Interviewer: One glutamate stands out in this target's site: it and a neighbouring glutamate face an aspartate on the binder, acid against acid. The target is a bacterial VOC domain-containing protein, and the binder is a nanobody, numbered sequentially along its chain.

Target: MIKGIGHIALAVRDIEGVAAALCRTIGLPLPPIKTFPERRMKVALVEVGPVQLELLEDLSETGMIARHVAAHGNSIHHFCLITDAIDADLQELKQREVPLMDPVPREGLRGKRIAFISPELLKGIPIELSDP

Starting nanobody: QVQLQESGGGLVQPGGSLRLSCTASESIDDIHTVGWYRQISGKERELVARIYRVEGSIDYSDSVKGRFTITRDNTKNTVYLQMNSLKRGDTAVYYCNALLADGDIFEFIWGQGTQVTVSS

This is the structural model for those sequences.
């Protein structure tokens, strides 16, 4: 069962500048910016109540997030819904012929099981399902 | 960056057959999904068929089930679409598509498209 929004992922250049501007504007503490060298990624999690704004910056000029920013500018990449029953939810979505990117769960960046609904459902907007 | 090149489009009579090919510039073993979409003039691009790498399952749109078959040849980095019993309504630009994924990061790669025209 879907329990709520987990995060909204933002693909950015200049994650330090973006995080500072955002947090100053909305009056929240600046989060740490974490570097994951093995994923070639910088990540900052801005907590807004129960929802996280997940800022993502590629360390590589040619990585997937860098290419997204080159094509679209700083922008929303996807949003995530938390579910307490990801296997059952995917089975129901398959049975209803909902387009899926992931017919079975896989490991996400934070070690949780995830699956994407195809962006064709919302005509270009990807939806992530995630374990709590 | 993976690049996709389609071939095999053309003009065919109703009831005829065509085989589309899509060759990837890099190994398709690591690609999350590969498939075919089409854009009928005046309509949005729609799924035709898709193969998932992990489980090997295949999705077909209802409009092509029983008539079209998707296959892959990993040794040639090629995905095929066999189109049988073609109808005038199958006239479209057909696009090869690949999904690259790493964790919750993903990217869609599109080919240039190949025209299929079903006309008598």
């Amino acid at each position: 069962m879907i329990k709520g929004i987990g995060h909204i992922a933002l693909a950015v250049r200049d994650i330090e500048g973006v995080a500072a501007a955002l947090c100053r504007t909305i009056g929240l503490p600046l989060p740490p910016i974490k570097t994951f060298p093995e994923r070639r990624m910088k990540v900052a999690l801005v907590e807004v109540g129960p929802v996280q704004l997940e800022l993502l910056e590629d360390l590589s000029e040619t990585g997937m997030i860098a290419r997204h920013v080159a094509a679209h500018g700083n922008s929303i990449h996807h949003f995530c819904l938390i579910t307490d029953a990801i296997d059952a939810d995917l089975q129901e979505l398959k049975q209803r012929e909902v387009p899926l990117m992931d017919p079975v769960p896989r490991e996400g960046l934070r070690g949780k099981r995830i699956a994407f609904i195809s962006p064709e459902l919302l005509k270009g907007i990807p939806i992530e399902l995630s374990d709590p | 960056q993976v690049q996709l090149q389609e071939s095999g489009g053309g003009l065919v009579q109703p009831g005829g057959s065509l085989r589309l090919s899509c060759t990837a510039s890099e190994s398709i073993d690591d690609i999350h999904t590969v498939g075919w979409y089409r854009q009928i003039s005046g309509k949005e691009r729609e799924l035709v068929a898709r193969i998932y790498r992990v489980e090997g399952s295949i999705d077909y749109s209802d409009s092509v089930k029983g008539r079209f078959t998707i296959t892959r040849d990993n040794t040639k980095n090629t995905v095929y679409l066999q189109m049988n019993s073609l109808k005038r309504g199958d006239t479209a630009v057909y696009y090869c598509n690949a999904l690259l994924a790493d964790g919750d990061i993903f990217e869609f790669i599109w080919g240039q498209g190949t025209q299929v025209t079903v006309s008598s």

How should we read the results?

Designer: Every structure and outcome here comes from a model's prediction, and none from an experiment. Each trial is compared with the baseline, the best design up to that point. Those glutamates are the target's E54 and E128, and the aspartate is the binder's D104.

Interviewer: The first trial pairs Y52F in CDR2 with F106W in CDR3. What happens?

Designer: The pair is predicted to diminish binding, so the baseline stays. Without its hydroxyl, F52 still touches the target's P103 but loses the hydrogen bond to the backbone of target L100. W106 keeps phenylalanine's contacts with target H77, M101, F116 and P126, and adds P119. The lost bond or the bulkier ring could be responsible.

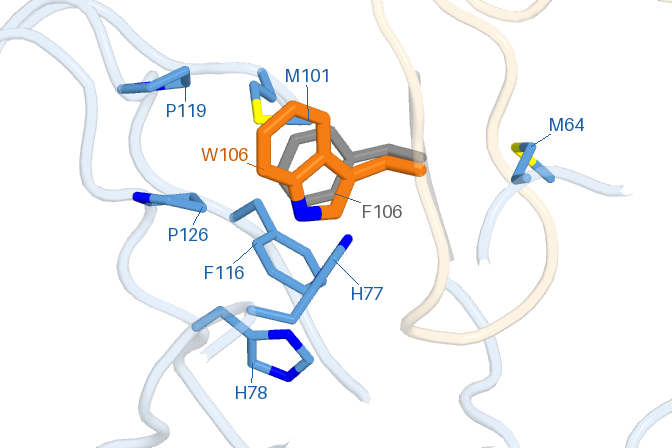
F106W, with the old side chain gray, the new one orange, and target residues including H77, M101, F116 and P126 blue. Dashes in these pictures mark polar contacts in a single prediction; a bond that most other predictions lack is treated as absent in the text.

Interviewer: What about D104E in CDR3?

Designer: The modelled interaction is about the same, and the swap is not kept. Aspartate rests against the target's L109. The longer glutamate instead reaches H78 and F116 and hydrogen-bonds to H7, but remains near E54 and E128. The gains and losses may simply cancel.

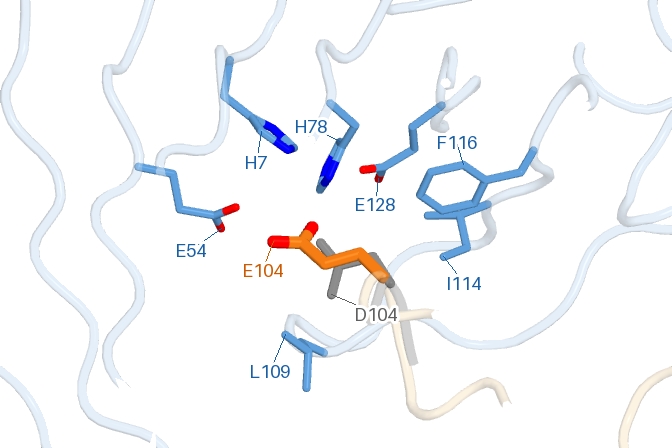
D104E with the target's H7, E54, H78, F116 and E128.

Interviewer: And G103L, one residue earlier?

Designer: That is predicted to boost binding, and it enters the baseline. Glycine offers only a backbone hydrogen bond to the target's R106. Leucine keeps it and lies against target R39, G108 and L109, probably covering surface that glycine leaves bare. The binder's D104 also gains a salt bridge to target R110, and its I105 reaches target H77.

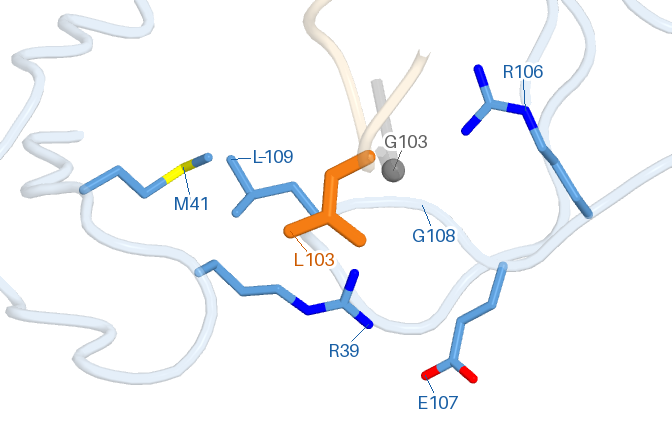
G103L with the target's R39, R106, G108 and L109.

Interviewer: How do A101Y and E107A fare together in CDR3?

Designer: The modelled interaction gets much weaker, and both are dropped. A101 only grazes the target's M64 and R106, while the binder's E107 touches target M64 and forms a salt bridge with R67. The variant has no reliable predicted placement. Tyrosine may crowd the loop, and alanine cannot pair with arginine, but their effects can't be separated.

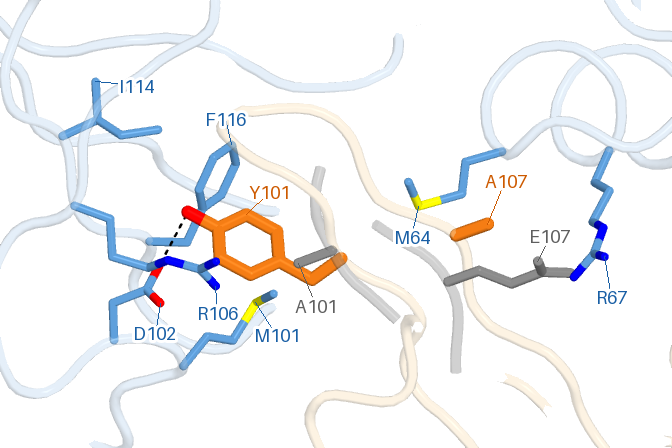
A101Y and E107A with the target's M64, R67 and R106.

Interviewer: What does F108L do, further along CDR3?

Designer: It is predicted to diminish binding sharply, so phenylalanine stays. Either side chain touches the target's P119, but with leucine the binder's I105 loses contact with target L56 and H77. I infer that the broad aromatic ring helps hold the rest of the loop in position.

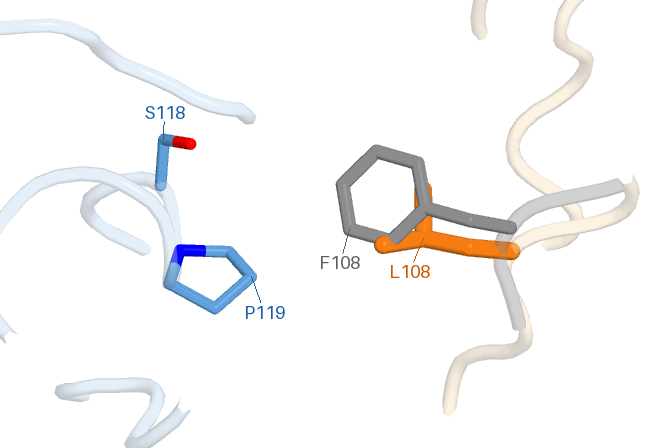
F108L with the target's S118 and P119.

Interviewer: Take L103N with I105P.

Designer: Predicted binding falls steeply, and the baseline stands. L103 has its contacts around the target's L109, and I105 nestles among target L56, M64, I65 and H77. No dependable structure emerges for the variant. Asparagine puts a polar group at a packing position, and proline constrains the backbone, so either could be at fault.

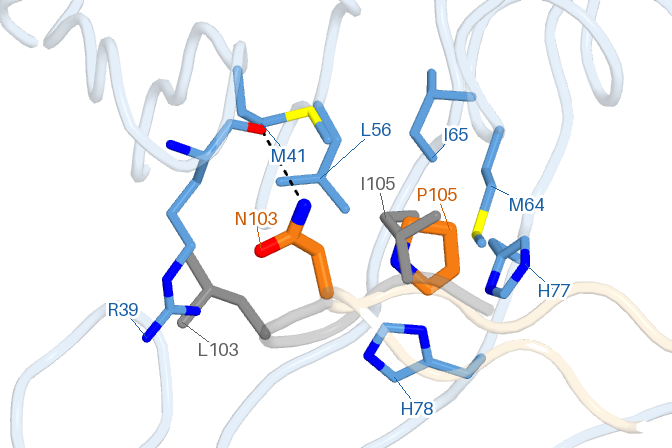
L103N and I105P with the target's R39, L56, M64, I65 and H77.

Interviewer: And L103I alone?

Designer: The modelled interaction becomes far weaker, so leucine remains. Leucine fits against the target's R39, G108 and L109, whereas the isoleucine variant can't be placed with confidence. The two are equally large and similarly greasy, which points to shape. Isoleucine branches next to the backbone and might disturb the hydrogen bond to target R106.

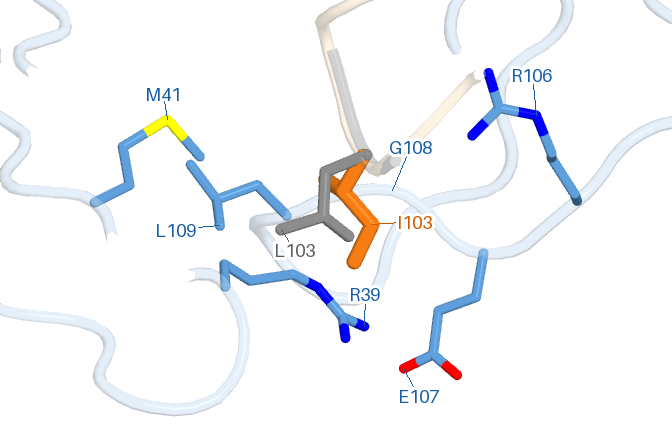
L103I with the target's R39, R106, G108 and L109.

Interviewer: What comes of L103P plus F106L?

Designer: Together they are predicted to diminish binding greatly, and neither is kept. The bound arrangement becomes too uncertain to read. Proline has no backbone NH, which could cost the bond L103 makes to the target's R106. Leucine at 106 offers less surface to target H77, M101, F116, P119 and P126. Both explanations are plausible.

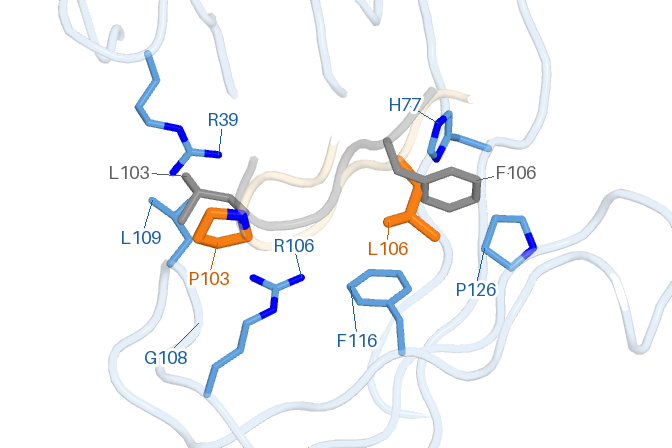
L103P and F106L with the target's H77, R106, L109, F116 and P126.

Interviewer: Now Y52V with I105S.

Designer: A much weaker modelled interaction leaves the baseline unchanged. V52 still touches the target's P103, but the hydrogen bond to target L100 passes to the binder's R50. Small, polar S105 retains only I65 from isoleucine's largely hydrophobic patch. The binder's H32 also loses its bond to target M101, and framework Y37 leaves target E120. I suspect the emptied patch, though neither swap is isolated.

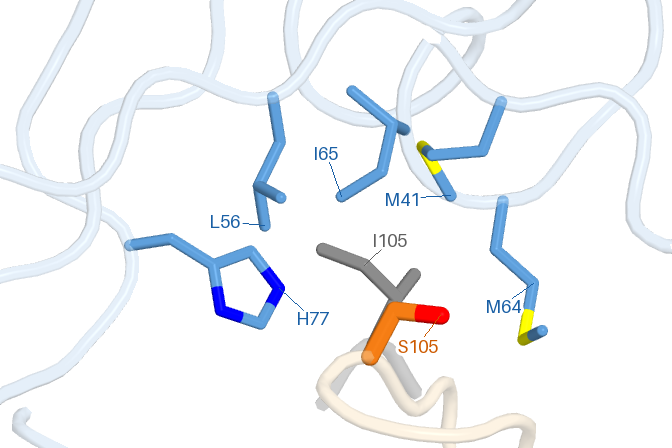
I105S with the target's L56, M64, I65 and H77.

Interviewer: What about D102G and D104Y, both in CDR3?

Designer: They are predicted to diminish binding severely and are set aside. The binder's D102 forms a salt bridge with target R39. D104 forms one with target R110 and hydrogen-bonds to H78 and the L109 backbone. The variant yields no trustworthy pose. Removing both charges could explain that, as could the bulk of tyrosine.

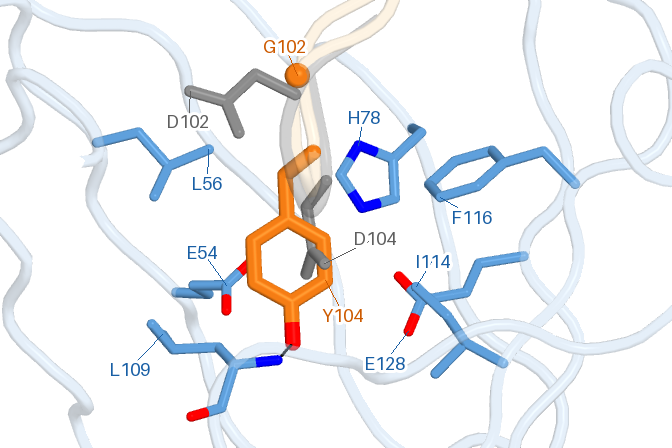
D102G and D104Y with the target's E54, H78, L109 and E128.

Interviewer: How does S57I in CDR2 turn out?

Designer: The modelled interaction gets stronger, and I57 is carried forward. Serine hardly reaches the target's P103, while isoleucine rests against it, a natural pairing of nonpolar surfaces. The binder's D104 also comes against target E54. The H32 bond to target M101 and the Y37 contacts with target E120 disappear, so they seem dispensable.

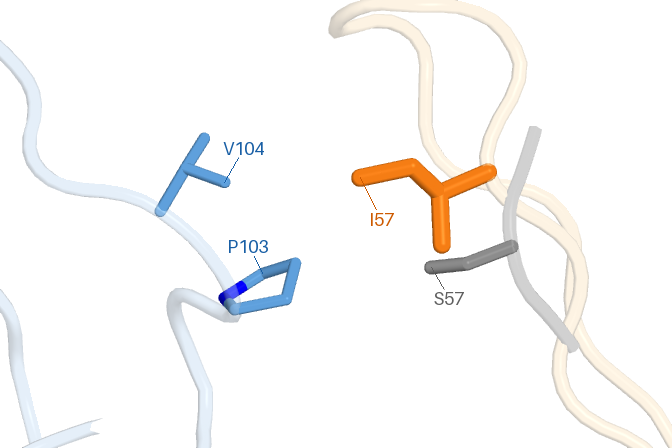
S57I with the target's P103 and V104.

Interviewer: And V54I in CDR2, combined with L103E?

Designer: Expected binding drops a long way, so neither is adopted. V54 touches the target's V104, and L103 lies against target R39, G108 and L109, but the variant's position is unresolved. Glutamate might look attractive beside an arginine, yet it puts charge where leucine packs. That is my guess, although the larger I54 could also contribute.

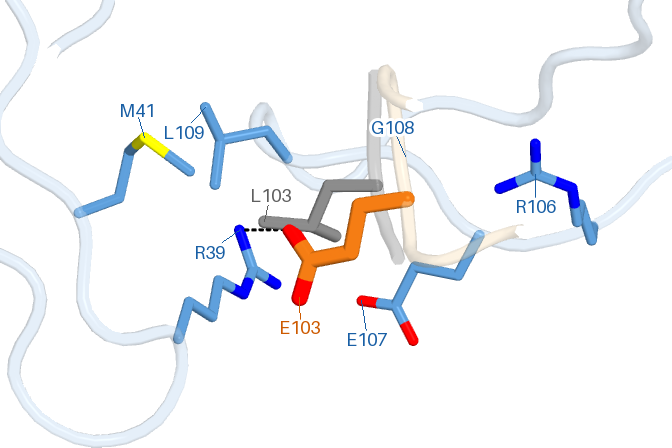
L103E with the target's R39, R106, G108 and L109.

Interviewer: What does E107D do in CDR3?

Designer: Predicted binding is essentially unchanged, and glutamate stays. The shorter aspartate preserves the contacts with target M64 and R67, including the salt bridge, and the binder's Q1 gains a hydrogen bond to R67. Either length of acid appears to serve.

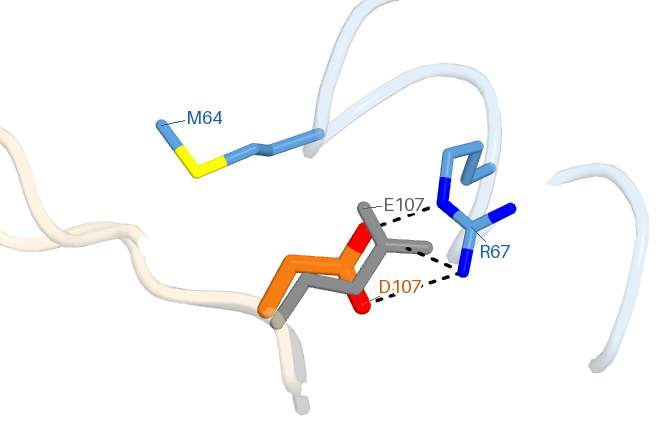
E107D with the target's M64 and R67.

Interviewer: Suppose Y52F and D104E are made together.

Designer: This pair is predicted to boost binding, and both join the baseline. By now Y52 only touches the target's P103, so F52 has no hydrogen bond to lose. E104 keeps the bond to target H7 and the salt bridge to R110, gives up the L109 backbone bond, and trades packing on E54 for F116 and E128. D104E alone made no clear difference earlier, so the gain could come from F52 or from the changed surroundings.

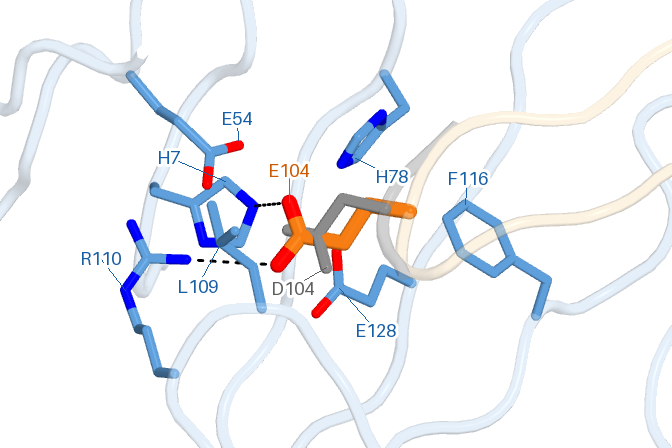
D104E with the target's H7, L109, R110, F116 and E128.

Interviewer: What happens with E104V?

Designer: The modelled interaction gets far weaker, so E104 is retained. Valine removes the like-charge pairing with target E54 and E128 and touches M41, L56 and L109, but it can't bond to H7 or R110. The loop's contacts shift too: the binder's D102 loses its bridge to target R39, and I105 leaves target L56. The acid's polar links apparently outweigh any repulsion.

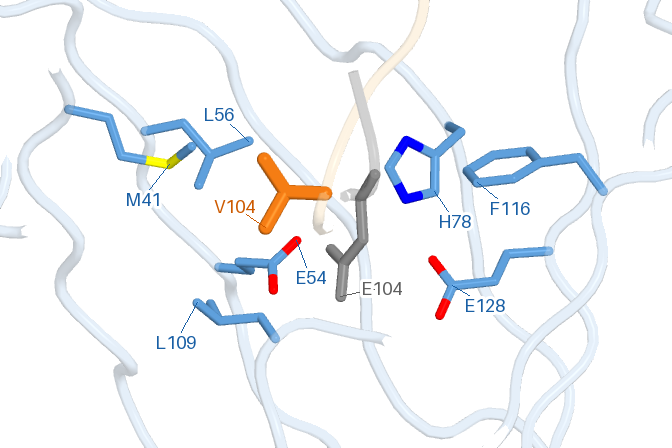
E104V with the target's M41, E54, L56, L109 and E128.

Interviewer: And F52L with L100V, in CDR2 and CDR3?

Designer: They strengthen the modelled interaction and are both kept. L52 maintains contact with the target's P103, although I57 no longer touches it. The binder's L100 only brushes target M64 and R67, whereas V100 settles against M64. E104 also bonds to the backbone of target L109. The smaller side chains may allow a closer fit, but neither can take sole credit.

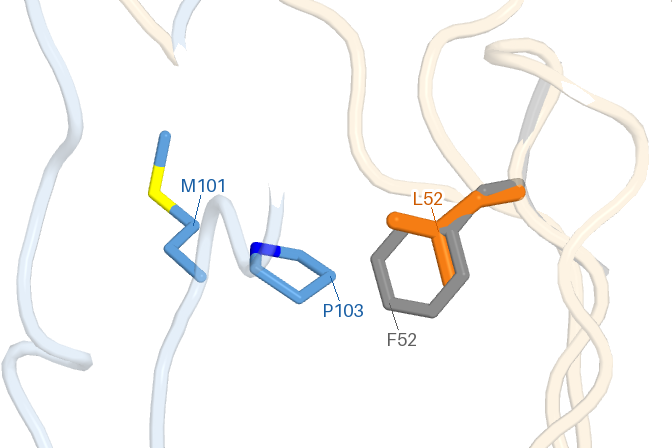
F52L with the target's M101 and P103.

Interviewer: Which design comes out best overall?

Designer: The one carrying Y52L, S57I, L100V, G103L and D104E. It is predicted to bind far more strongly than the starting nanobody, with a confidently modelled interface.

Final nanobody: QVQLQESGGGLVQPGGSLRLSCTASESIDDIHTVGWYRQISGKERELVARILRVEGIIDYSDSVKGRFTITRDNTKNTVYLQMNSLKRGDTAVYYCNALVADLEIFEFIWGQGTQVTVSS

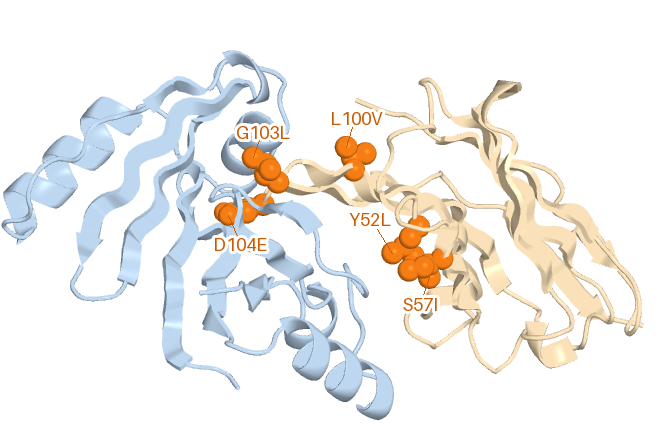
The whole final complex, with the target pale blue, the binder pale orange and the side chains that differ from the start as orange spheres.

Interviewer: So what does this target want from a binder?

Designer: The predictions favor an interface carried by CDR3. They favor leucine at 103 against the target's R39, G108 and L109, an acid at 104 reaching target H7 and R110, and an aromatic ring at 108 on target P119. The best design also has isoleucine at 105 and phenylalanine at 106 on largely hydrophobic patches, with acids at 102 and 107 pairing with target R39 and R67. Losses at those four positions come only from paired swaps, so their individual importance is less certain.

Around that core, the predictions favor nonpolar CDR2 side chains near the target's P103, and the best design has a compact valine at 100 against target M64. They argue against isoleucine at 103, valine at 104 and leucine at 108. More tentatively, avoid proline or polar side chains at 103 and 105, and keep the loop's acids, even the one facing the target's glutamates.